User: The target is halocyanin from Halobacteria: MERRQVLKTAGILATGGVTGLAGCSSSGNGDGGGEPTTTETQETAGGSGDSNTVMMVTDGSEYYFDPIGLFIESGETVTFEIQSGSHSATAYKEGTSSASVTRIPESAETFNSETLSEQGATFEHTFETTGTYDYFCIPHKTLGMVGRIVVGEPGGPAEGSMPPDGDVPESQTIVDQGSVSYSSFSG

The starting minibinder is: SEELERILENMSDDNLEYFLEYYAEHGDPFEIYEFINDSKYFPGSRKIYLIRLYDEILERLRRR

Reply: All structures and outcomes here are model predictions, with no experimental test behind them.

User: What happens with the binder swaps E31N in helix 3 and R52M in helix 4?

Reply: This candidate is predicted to bind worse and is dropped. R52 hydrogen-bonds to the target's S61 backbone and touches its L143. Methionine cannot donate that bond and rests against target S61 and Y63 in a shifted pose. Neither residue at 31 makes a steady contact, though either swap could contribute.

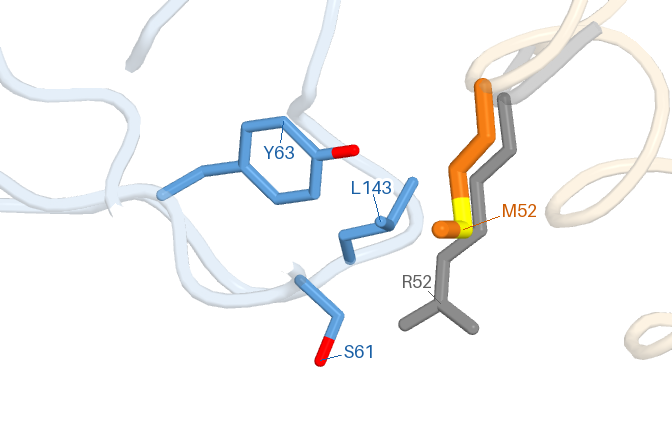
R52M with the old side chain in gray, the new in orange, and target S61, Y63 and L143 in blue. Dashes in these pictures mark polar contacts in a single prediction; the text follows the consensus of the predictions, so the two can differ.

User: And N15D, in helix 2?

Reply: Predicted binding is essentially unchanged, so the starting design stays. N15 hydrogen-bonds to the target's M1 backbone, whereas aspartate only grazes target V6. That bond seems to matter little here.

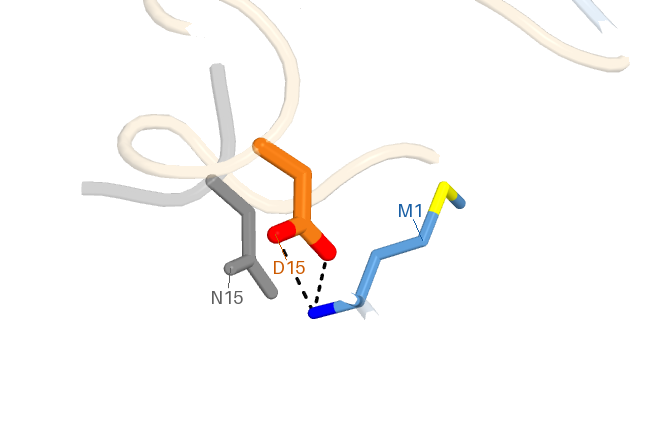
N15D beside target M1.

User: What about Y18F, on the same helix?

Reply: It outperforms the start in silico and becomes the best design so far. Phenylalanine keeps tyrosine's contacts with target R3 and V6 and adds L7, suggesting that this largely nonpolar patch prefers a ring without a hydroxyl. Binder N15 also gains a hydrogen bond to target R3, and binder Y23 gains one to the target's V18 backbone.

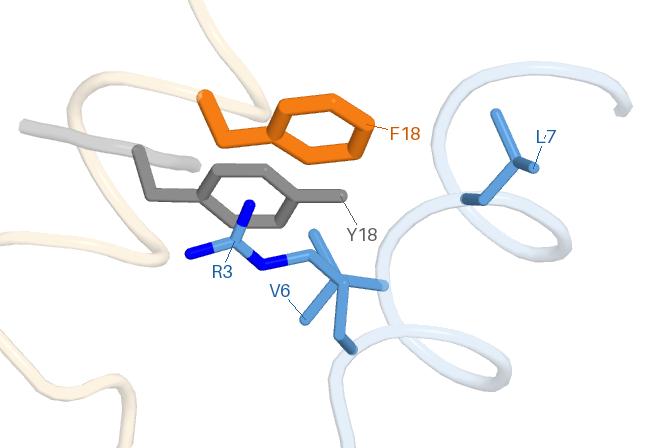
Y18F with target R3, V6 and L7.

User: With F18 in place, how does N15D fare?

Reply: Predicted binding is reduced, so N15 stays. Aspartate keeps the bond to target M1 but loses the bond to R3 and the contact with V6. Asparagine now does more at the interface, which may explain why replacing it costs more.

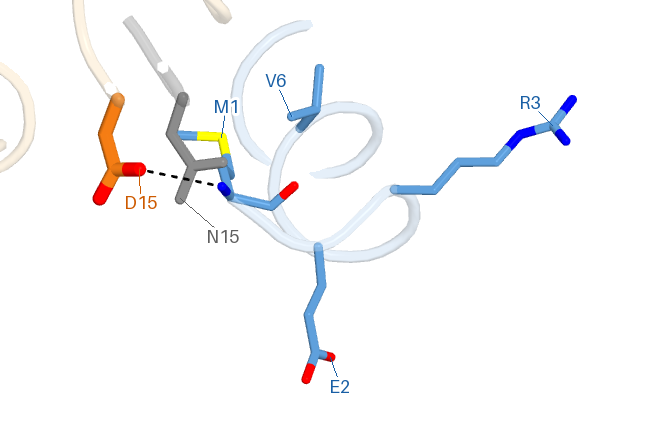
N15D with target M1, E2, R3 and V6.

User: What does Y22W do, further along helix 2?

Reply: The candidate underperforms in silico and is set aside. Y22 lies against target L7, A10 and G11, while tryptophan finds no stable contact and the binder shifts. The larger ring probably fits poorly against this target helix.

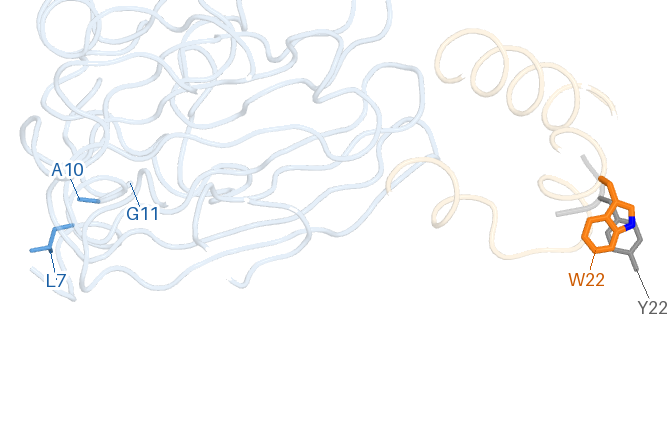
Y22W with target L7, A10 and G11.

User: How about F30T with Y33W, in helix 3?

Reply: The pair is predicted to be very damaging, and neither is kept. F30 touches target T115 and S117; threonine instead bonds to T115 and touches I138. Tryptophan retains Y33's contacts with target S86 and P139, adding T115 and I138. These local changes hardly explain the drop, though binder N15 also loses its bond to target R3.

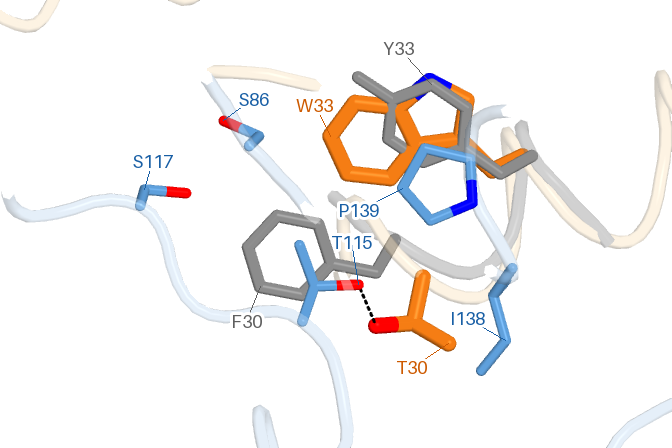
F30T and Y33W with target S86, T115, S117, I138 and P139.

User: And H26I in helix 2, together with F30R?

Reply: By the model, this candidate is far less likely to bind, so it is discarded. Beforehand, H26 brushes target A14 and F30 rests on target T115 and S117. Afterward the binder cannot be placed reliably, leaving no contacts to interpret.

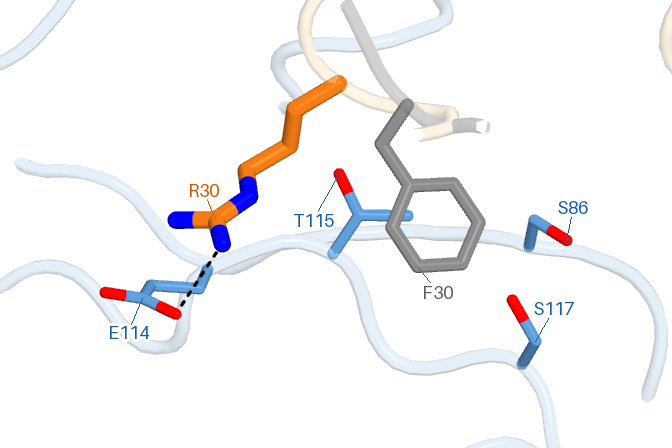
F30R with target S86, E114, T115 and S117.

User: What about I32L in helix 3 and G44R in helix 4?

Reply: Predicted binding is improved, making this the best design so far. Leucine touches target V18, as isoleucine does. Arginine reaches the target's T142 backbone with a hydrogen bond, where glycine has no steady contact. Binder E31 also settles against target G17 and V18. The new bond plausibly helps, but neither swap is tested alone.

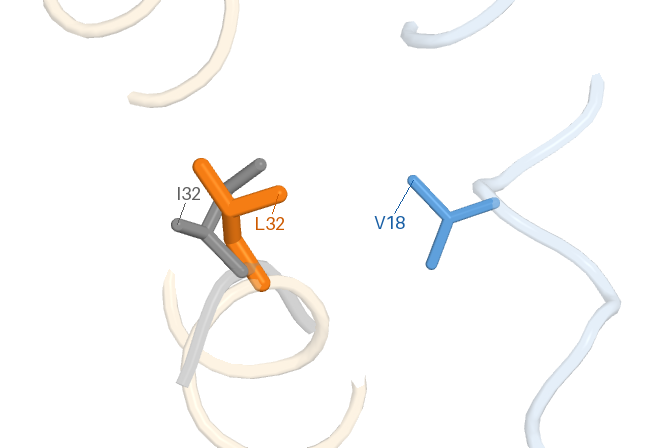
I32L beside target V18.

User: How does Y54M, in helix 4, turn out?

Reply: It is predicted to bind worse, so Y54 remains. Neither side chain consistently touches the target, which suggests an indirect effect. Binder E31 loses its contacts with target G17 and V18, and binder F30 parts from target S117.

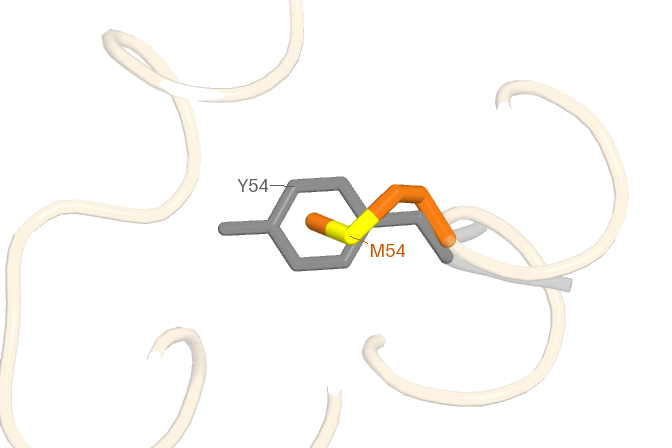
Y54M, with no target residue near enough to draw.

User: What if F18Y is combined with F35R in helix 3?

Reply: That combination underperforms in silico and is dropped. Tyrosine hydrogen-bonds to target R3 but gives up V6 and L7, and arginine loses F35's contact with target V18. Both swaps remove nonpolar packing, so either could be responsible.

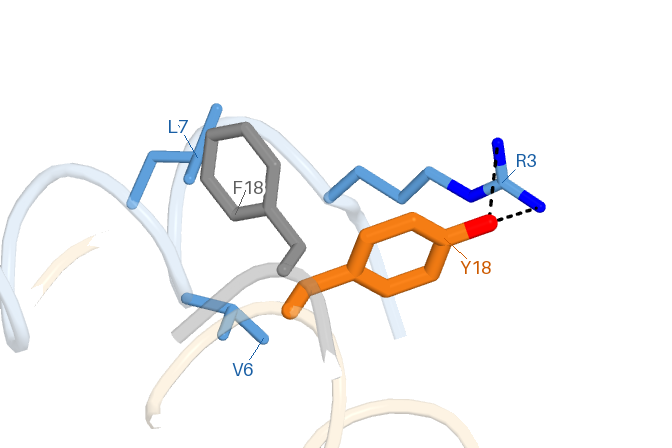
F18Y with target R3, V6 and L7.

User: And F19V in helix 2 with R62P in helix 4?

Reply: Predicted binding is sharply reduced, and neither carries forward. The smaller valine keeps F19's contacts with target V6, T9 and L13 but misses A10. Proline loses R62's hydrogen bonds to target S86 and the S117 backbone, and may disturb its own helix. Their shares of the loss cannot be separated.

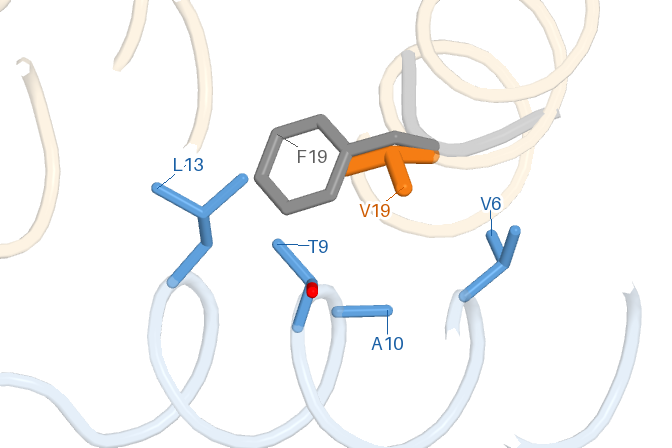
F19V with target V6, T9, A10 and L13.

User: What do D14Q and N15I do in helix 2?

Reply: This candidate is predicted to bind far worse and is rejected. D14 only skims target R3, but N15 bonds to target M1 and R3. Neither replacement holds a contact, and the binder moves. Losing asparagine's polar group is a plausible cause, although D14Q may contribute.

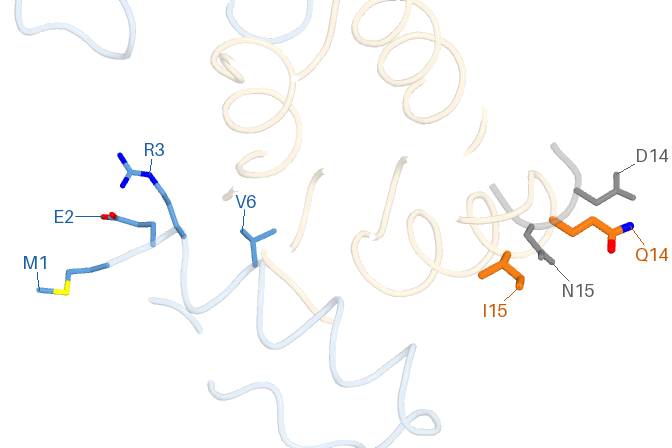
D14Q and N15I with target M1, E2, R3 and V6.

User: How about R52M alone?

Reply: The swap is predicted to be damaging, so R52 stays. Its hydrogen bond to the target's S61 backbone gives way to simple packing, and the pose shifts again. Both candidates carrying methionine here suggest that the bond helps position the binder.

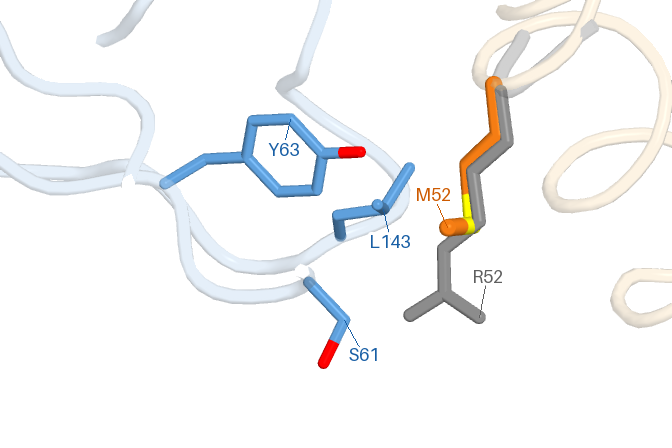
R52M with target S61, Y63 and L143.

User: And R62K?

Reply: It is predicted to bind better and becomes the best design so far. Lysine gives up the bond to target S86, keeps the one to the S117 backbone, and also lies against S117. A slimmer positive side chain may suit this loop, though the contacts do not settle why.

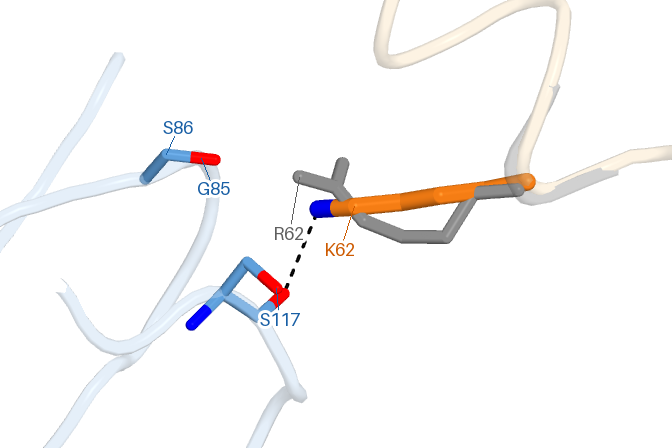
R62K with target G85, S86 and S117.

User: What happens with F18N?

Reply: The model makes this candidate less likely to bind, so F18 is retained. Asparagine loses the ring's contacts with target R3, V6 and L7, merely brushing L13 in a shifted pose. This again points to a preference for a nonpolar ring.

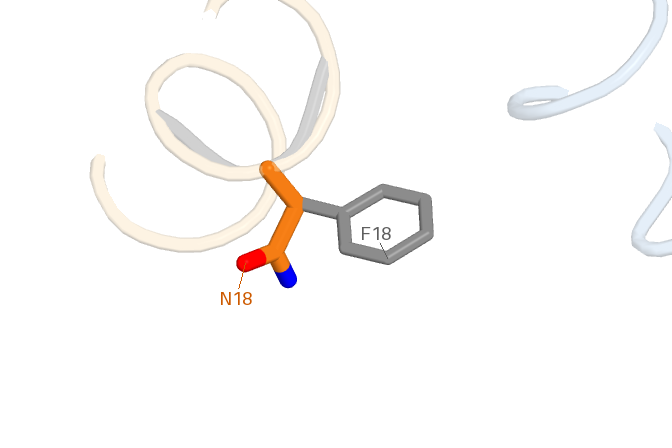
F18N with the old binder laid onto the new pose and no target residue near enough to draw.

User: Which design comes out best overall?

Reply: The one carrying Y18F, I32L, G44R and R62K, which has a confidently modelled interface and is predicted to bind far better than the start: SEELERILENMSDDNLEFFLEYYAEHGDPFELYEFINDSKYFPRSRKIYLIRLYDEILERLKRR

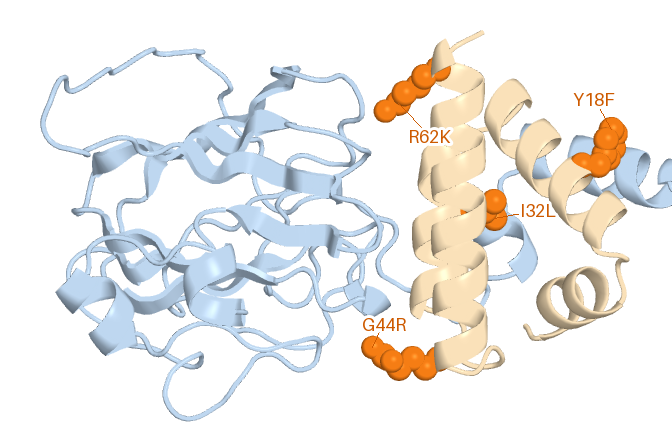
The final complex, with the target pale blue, the binder pale orange and side chains that differ from the start as orange spheres.

User: So what does this target want from a binder?

Reply: The predictions favor nonpolar packing along target V6, L7, A10 and L13, supplied by the binder's aromatic F18, F19, Y22 and Y23. Binder L32 and F35 cover target V18, binder F30 meets target T115 and S117, and binder I48 and I51 meet target L143.

Around that packing, they favor hydrogen-bond donors that reach the target's backbone: binder N15 to target M1, R44 to T142, K62 to S117, and N37 to I138, P139 and T142. Binder D38 pairs with target K141 and binder D55 bonds to target H140, though no swap tests positions 37, 38 or 55.

They disfavor added polarity at binder position 18, tryptophan at 22, aspartate at 15 once F18 is present, and methionine at 52 or 54, even though those two positions lack steady contacts in the final interface. Replacing F19, F30 or F35, or placing proline at 62, also looks risky, but that evidence comes only from paired swaps.